User: The target is a DUF2285 domain-containing protein from Bradyrhizobium, possibly just one domain of it, and the binder is a nanobody.

Target sequence: MNRPPVDPDVADAAPNESAMTTYDEQHVVTYIRLLQAEGEGADWREVARIVLHIDPEREPERARTAYQSHLARAKWVTEQGRLLRGAGSK

Starting nanobody: EVQLVESGGGVVQPGGSLRLSCAASGFTISKYLMAWYRQAAGIERELIASILSERYAYYVDSVKGRFTISRDNSENTMYLQMNSLRAEDTGLYYCARMKSWRSPDYYWGQGTLVTVSS

The predicted pose of the binder on its target:
């Protein structure tokens, strides 16, 4: 049975591919949590600790890189619908 | 108040189709992770599909190619189109919304029953 992880650990940097990857499929919940946190104005250090499981006090550069890359990836994933909109065809 | 109301369940023969609806109120569905779960008798709820954007959805292997998740933001409603239904698809189908980024917990609807039998 293949269920997506709800609270997985993350790589140091998110994928930079032009298409969805297996990593992205395993991190869909992570991406949405990042977007929701940003929309609420959450402190990125708290988000890194809670969502990405990286302590920003012990590993500040790793936490920042992981946060920035995964947030950018999350935005890319959710915004792809604009270019391929079949929304009006439902 | 966050509410999720599923509908569209019923009895259908193997190979048949159903379309489930999840009407949401108290929030805007485009701002949250929305998903469909199902629960067969005697087992825990399992994720079957999740919608990330207007373009991309995630499906577990057992339903990929047969089920389609979608949403209509103007009606604040999520859908699950289920084709080529099998007996093992029988169960109670729930729509779900993530509660908070701090903890991956969900609001749940009451569920709508799908029975696939000949």

What is the site like?

Advisor: It is mostly helical, with some loops, and mixes hydrophobic and charged side chains. Every structure and outcome here is a computed prediction, untested by experiment. Residues are numbered sequentially along each chain, not by an antibody scheme, and all mutations are in the nanobody.

User: What does A57I do in CDR2?

Advisor: A57 has no steady contact with the target. Isoleucine brings a predicted gain over the start, so this candidate becomes the running best. The pose shifts, and I57 lies against target G81, R82 and R85, with a hydrogen bond between its backbone and that of target T78. Binder L52 moves from target V28 and I32 to L35, while binder E54 gains a salt bridge to target R85. The larger, branched side chain probably helps seat CDR2 against the helix.

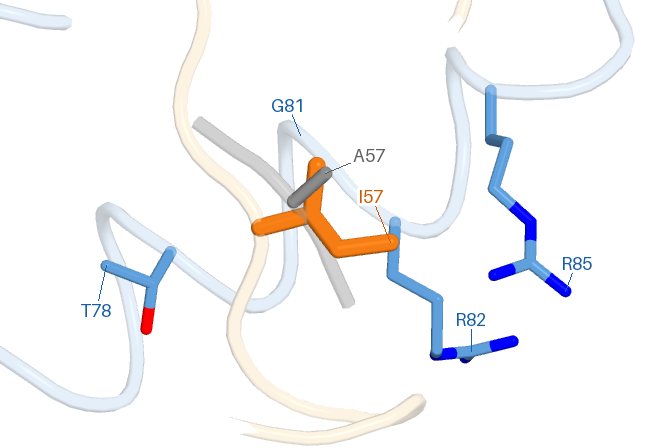
A57I beside target T78, G81, R82 and R85 (blue), with the old side chain (gray) laid onto the pose of the new one (orange). Throughout, dashed lines are the polar contacts of just the one model drawn; a bond that most other predictions lack is treated as absent in the text.

User: With I57 carried forward, what about W101M in CDR3?

Advisor: W101 sits among target R33, Q36, A37, A42, E46, V47, I50 and V51, and its backbone hydrogen-bonds to R33. The predicted loss is large. The candidate cannot be placed reliably on the target, which suggests that a slim, flexible chain is a poor substitute for the broad indole ring.

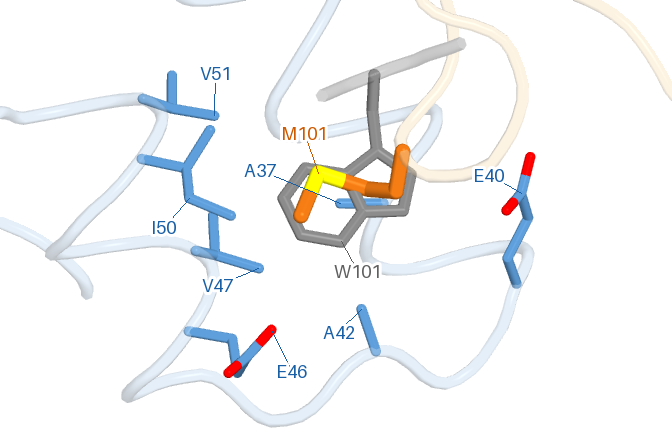
W101M laid onto the earlier pose, near target A37, A42, V47 and I50.

User: How does S103L fare in the same loop?

Advisor: S103 only grazes target R33. The prediction is essentially unchanged, and serine stays. Leucine also just brushes that arginine, so its extra hydrophobic surface apparently finds little to cover.

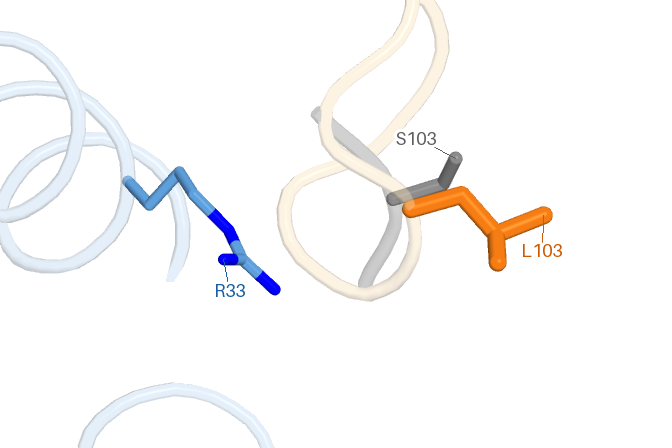
S103L beside target R33.

User: What happens with W101H?

Advisor: The tryptophan occupies the pocket lined by target A37, A42, V47, I50 and V51. Histidine causes a large predicted loss, and no dependable binding arrangement emerges. Though aromatic, it is probably too small and polar for this lining.

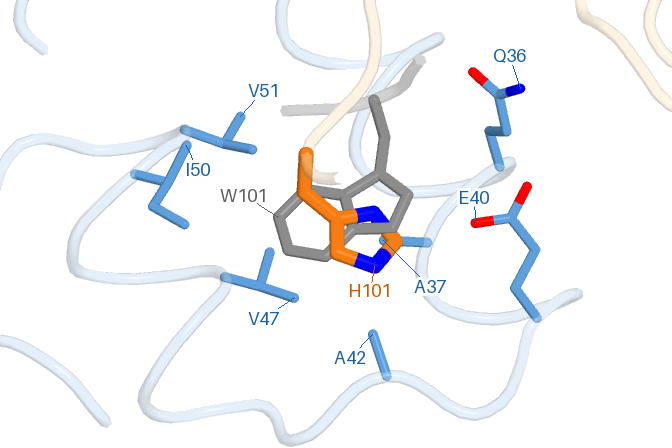
W101H with target Q36, A37, E40, V47 and I50.

User: And Y56F in CDR2?

Advisor: Y56 rests against target L35, K75, T78 and E79. Removing its hydroxyl gives a predicted loss. F56 contacts target I32, L35 and T78 instead, while the backbone bond from binder I57 and the salt bridges from binder E54 and R55 disappear. The hydroxyl may keep the ring toward the polar side of this patch, holding the loop in register.

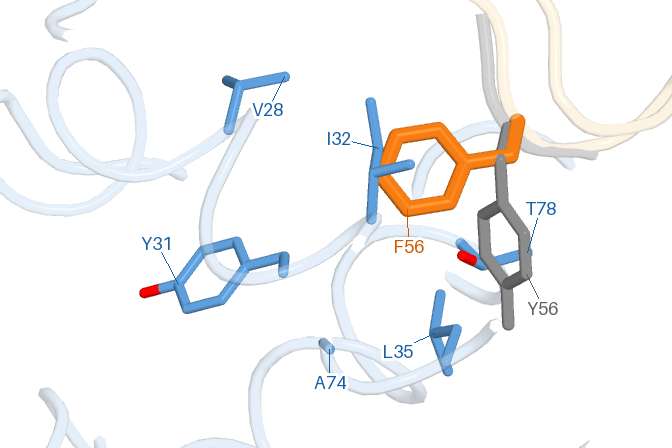
Y56F, with the old binder laid onto the new pose, near target I32, L35 and T78.

User: What does S50D do at the start of CDR2?

Advisor: Binder S50 has only glancing contact with target I32. This candidate shows a predicted loss. Aspartate makes no more contact, but the pose shifts, breaking binder I57's backbone bond and parting binder Y56 from target E79. A charge beside a hydrophobic side chain is plausibly costly, since it sheds water without gaining a partner.

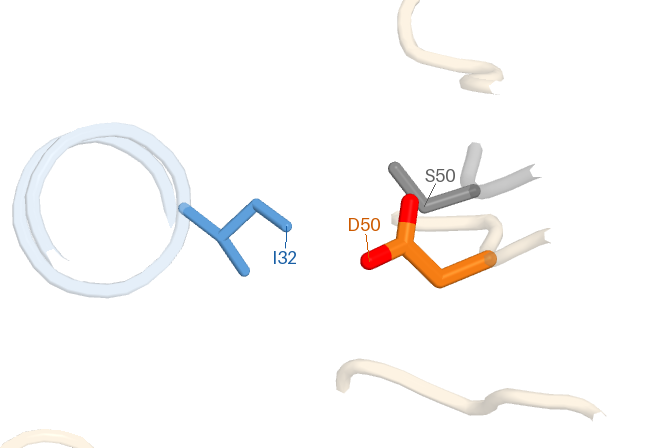
S50D beside target I32.

User: How about Y59R, at the other end of CDR2?

Advisor: Y59 leans on target G81. There is neither a clear predicted gain nor a loss, so tyrosine remains. Arginine hydrogen-bonds to that glycine's backbone, while contacts elsewhere lapse, including binder Y56 with target L35. These changes may cancel out.

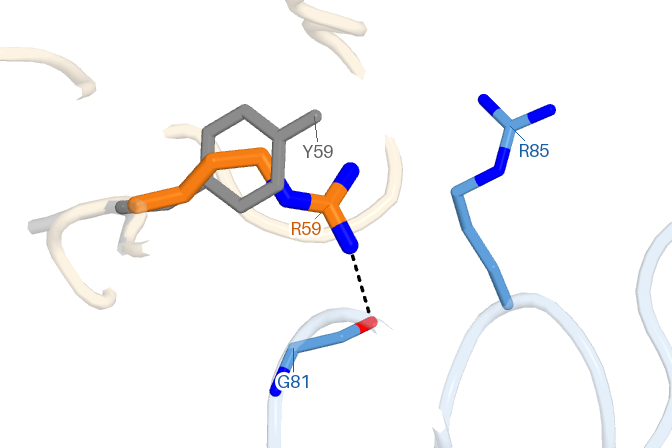
Y59R with target G81 and R85.

User: What comes of Y56D?

Advisor: The tyrosine spans target L35, K75, T78 and E79. A predicted loss follows. Aspartate hydrogen-bonds to target T78 but gives up the ring's packing, and target E79 may repel it. Taken with Y56F, this suggests that both ring and hydroxyl matter.

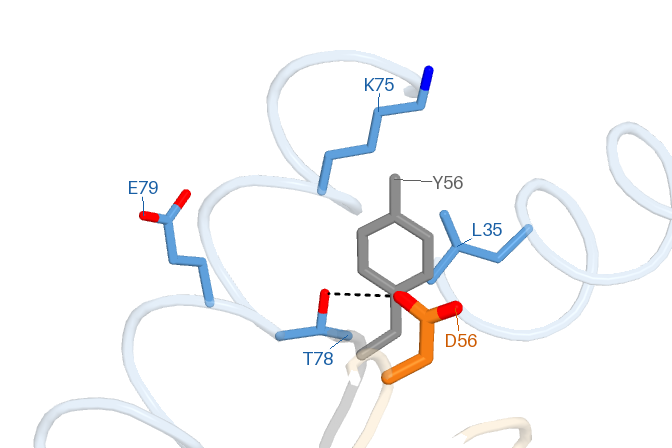
Y56D among target L35, K75, T78 and E79.

User: How does W101L compare with the running best?

Advisor: W101 reaches across the target pocket from A37 to V51. With leucine, the predicted loss is large and the nanobody's placement becomes uncertain. Hydrophobic character alone seems insufficient without tryptophan's size and flat shape.

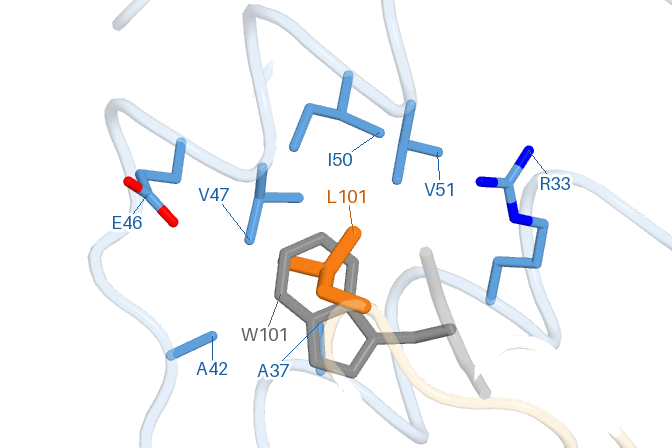
W101L with target R33, A37, A42, V47 and I50.

User: What about reversing a CDR2 charge with R55D?

Advisor: R55 forms a salt bridge with target E79. The candidate comes out about level in the predictions, and R55 is retained. D55 lies against target R82, which binder I57 no longer touches. With both acidic and basic target residues nearby, either charge can probably be accommodated.

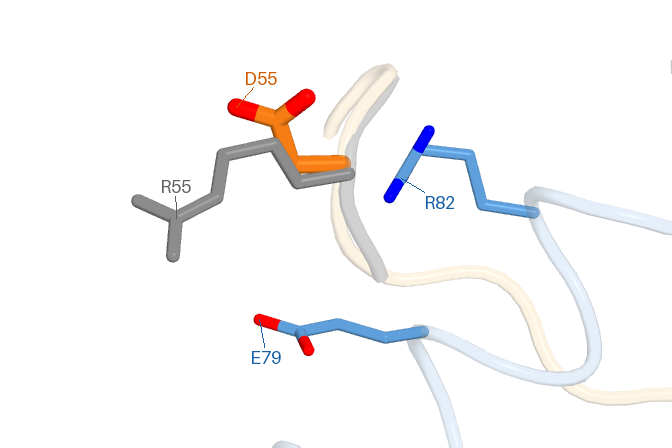
R55D with target E79 and R82.

User: What is the effect of L52V in CDR2?

Advisor: L52 touches target L35. Valine yields a predicted gain and joins I57 in the running best. It touches the same leucine, so the contacts do not explain the difference. A shorter, less flexible side chain may simply fit more easily.

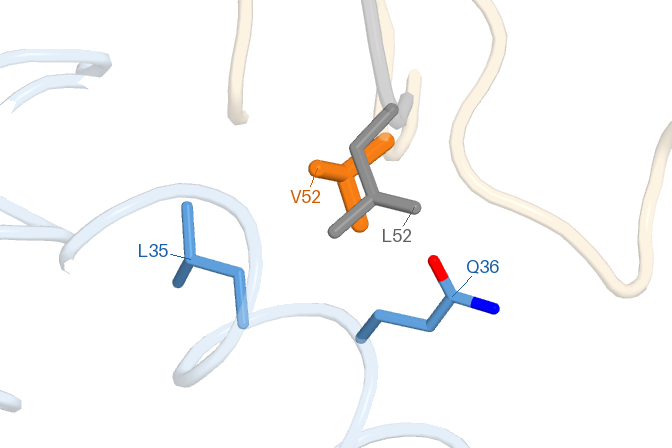
L52V near target L35 and Q36.

User: On that background, what does W101F do?

Advisor: W101 contacts target Q36, A37, A42, E46, V47, I50 and V51. The result is a predicted loss. Phenylalanine keeps much of that packing, and its backbone hydrogen-bonds to target R33 and E40, but it misses I50 and V51. The smaller ring appears to fill only part of the pocket.

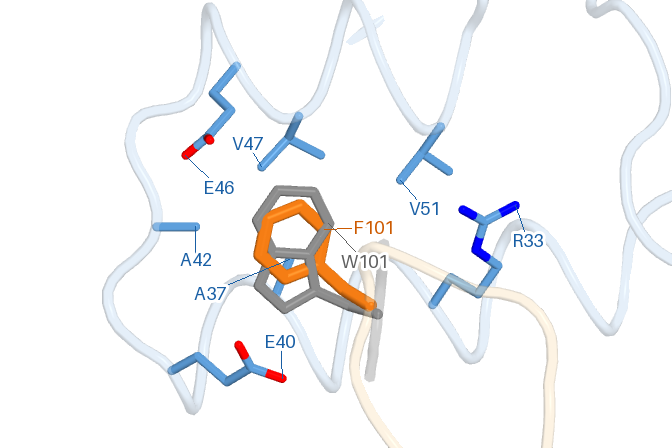
W101F among target R33, A37, E40, V47 and V51.

User: And L33A in CDR1?

Advisor: Binder L33 lies against target I32. Trimming it produces a predicted gain, making A57I/L52V/L33A the running best. The A33 backbone hydrogen-bonds to target Q36, and binder M98 gains contact with target I32 and Q36. Leucine makes that backbone bond too in the A57I candidate, so alanine's advantage may lie in leaving room for its neighbours to settle closer.

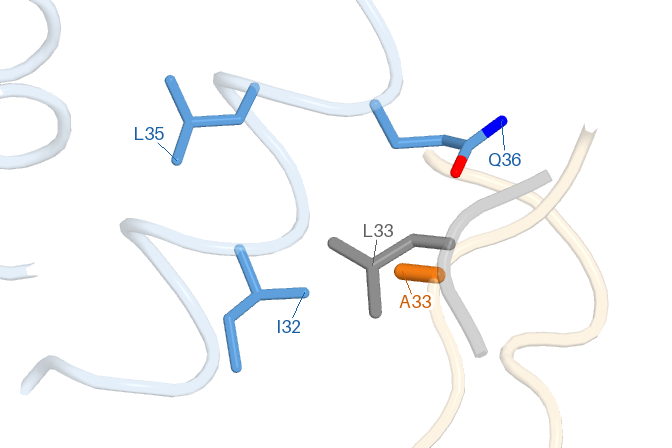
L33A with target I32, L35 and Q36.

User: Where does Y58M in CDR2 come out?

Advisor: Y58 covers target V28 and V77. Methionine leads to a predicted loss. It merely skims those valines and target T78, and neighbouring contacts fall away, including binder Y59 with target L84. The rigid ring probably covers this hydrophobic patch better and supports the residues around it.

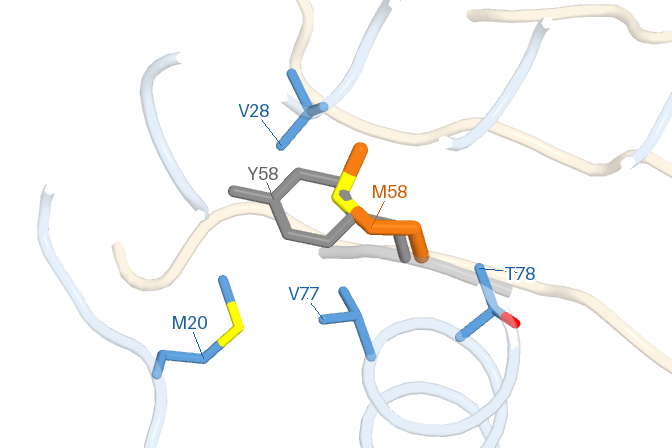
Y58M near target M20, V28, V77 and T78.

User: What happens with W101K?

Advisor: W101 lies against target E46 as well as the pocket's nonpolar lining. Lysine brings a large predicted loss, with no trustworthy model of the complex. Any attraction to the nearby acids presumably fails to repay the lost packing and the cost of burying a charge.

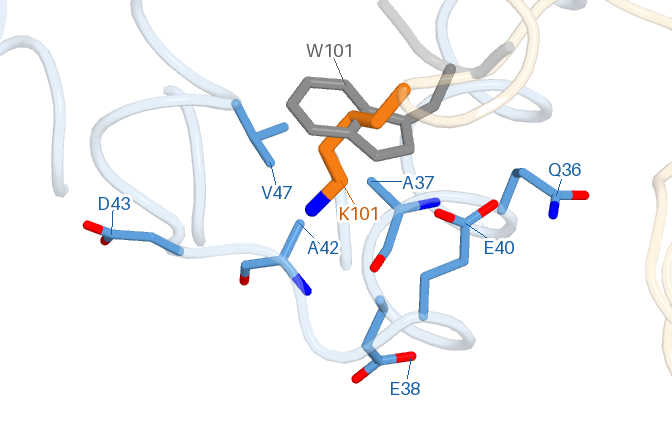
W101K laid onto the earlier pose, near target Q36, A37, E40, A42 and V47.

User: How does R102P fare, next door in CDR3?

Advisor: R102 forms a salt bridge with target E46, touches target I50 and hydrogen-bonds through its backbone to target R33. The mutation registers as a predicted loss. Proline makes neither bond and scarcely reaches target R33 and I50, while binder K99 ends up near the like charge of R33. The missing polar contacts and proline's constrained backbone could both contribute.

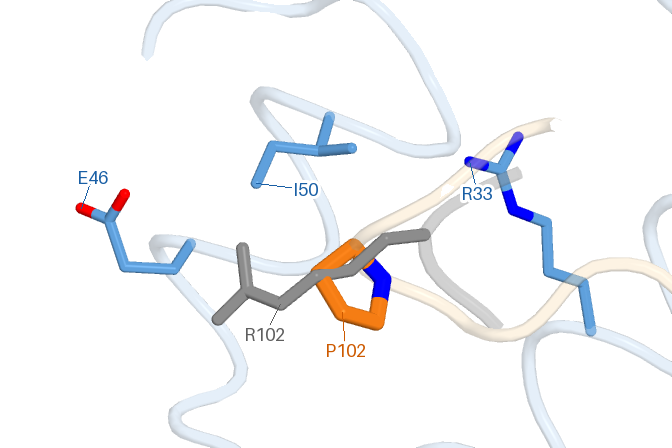
R102P with target R33, E46 and I50.

User: What about Y32T in CDR1?

Advisor: In the running best, binder Y32 makes only marginal contact with target Q36. The prediction hardly moves, and the mutation is not carried forward. Threonine's contact is just as faint, suggesting that the ring adds little here.

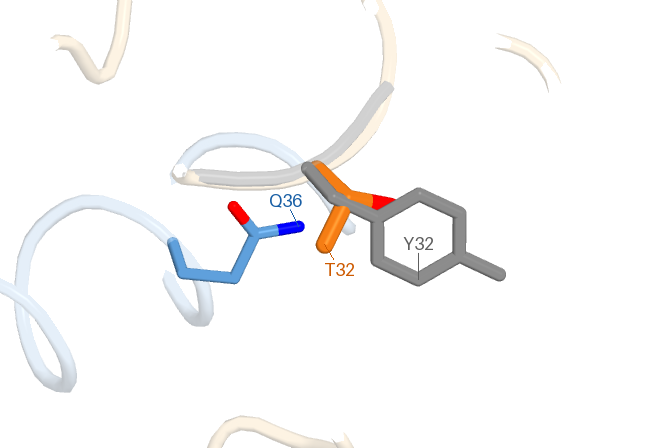
Y32T beside target Q36.

User: What does W101I do?

Advisor: Tryptophan fills the pocket around target A37, V47 and I50, with its backbone bonded to target R33. Isoleucine gives a predicted loss. It reaches only target I50, and binder A33 loses its hydrogen bond to target Q36. The pocket is probably left underfilled, though the contacts do not explain why the loss is milder than with leucine, which is compared on an earlier background.

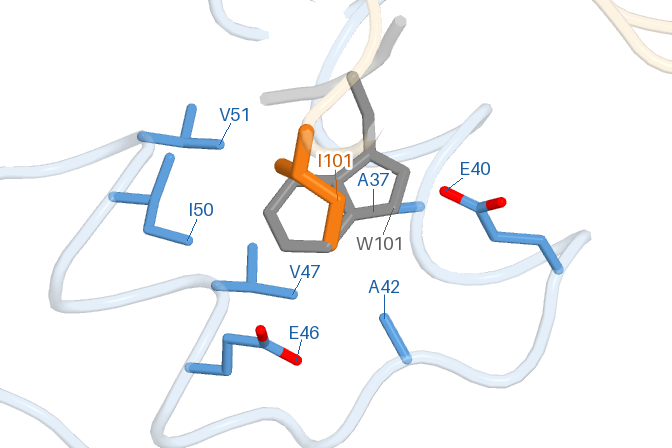
W101I with target A37, A42, V47, I50 and V51.

User: And W101T?

Advisor: The indole contacts the target from Q36 and A37 across to I50 and V51. Here the predicted loss is large. Threonine hydrogen-bonds to target E40 but keeps none of that packing, and binder V52 loses contact with target I32. A polar contact at the rim apparently cannot make up for a vacant pocket.

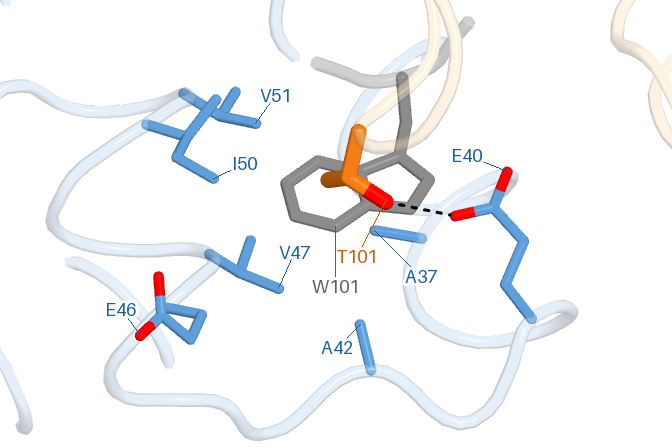
W101T with target A37, E40, V47 and I50.

User: Which design is best overall?

Advisor: It is A57I/L52V/L33A, a large predicted gain over the start, with a confidently modelled interface.

Its sequence is: EVQLVESGGGVVQPGGSLRLSCAASGFTISKYAMAWYRQAAGIERELIASIVSERYIYYVDSVKGRFTISRDNSENTMYLQMNSLRAEDTGLYYCARMKSWRSPDYYWGQGTLVTVSS

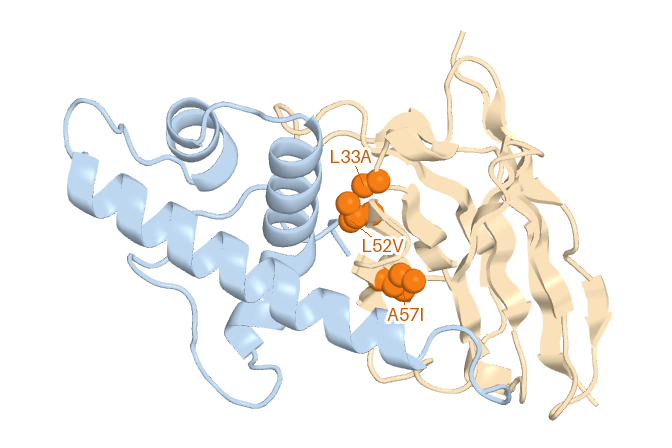
The whole final complex, with the target pale blue, the binder pale orange and the side chains that differ from the start as orange spheres.

User: What does this target want from a binder?

Advisor: Above all, the predictions favor tryptophan at binder position 101, filling the pocket lined by target A37, A42, V47, I50 and V51. Every replacement tried does worse, whether aromatic, aliphatic, polar or charged. Beside it, arginine at 102 pairs with target E46, and the backbone at both positions bonds to target R33.

In CDR2, they favor tyrosine at 56 against target L35, K75, T78 and E79, isoleucine at 57 against target G81 and R85, and tyrosine at 58 over target V28 and V77. Near target I32, L35 and Q36, smaller side chains are preferred, with alanine at binder 33 and valine at 52 each ahead of leucine. Binder positions 32, 55, 59 and 103 tolerate the mutations tried, without predicted benefit.

The predictions argue against aspartate at binder 50, proline at 102, removing the ring or hydroxyl at 56, exchanging the ring at 58 for a flexible chain and, most strongly, giving up the tryptophan at 101.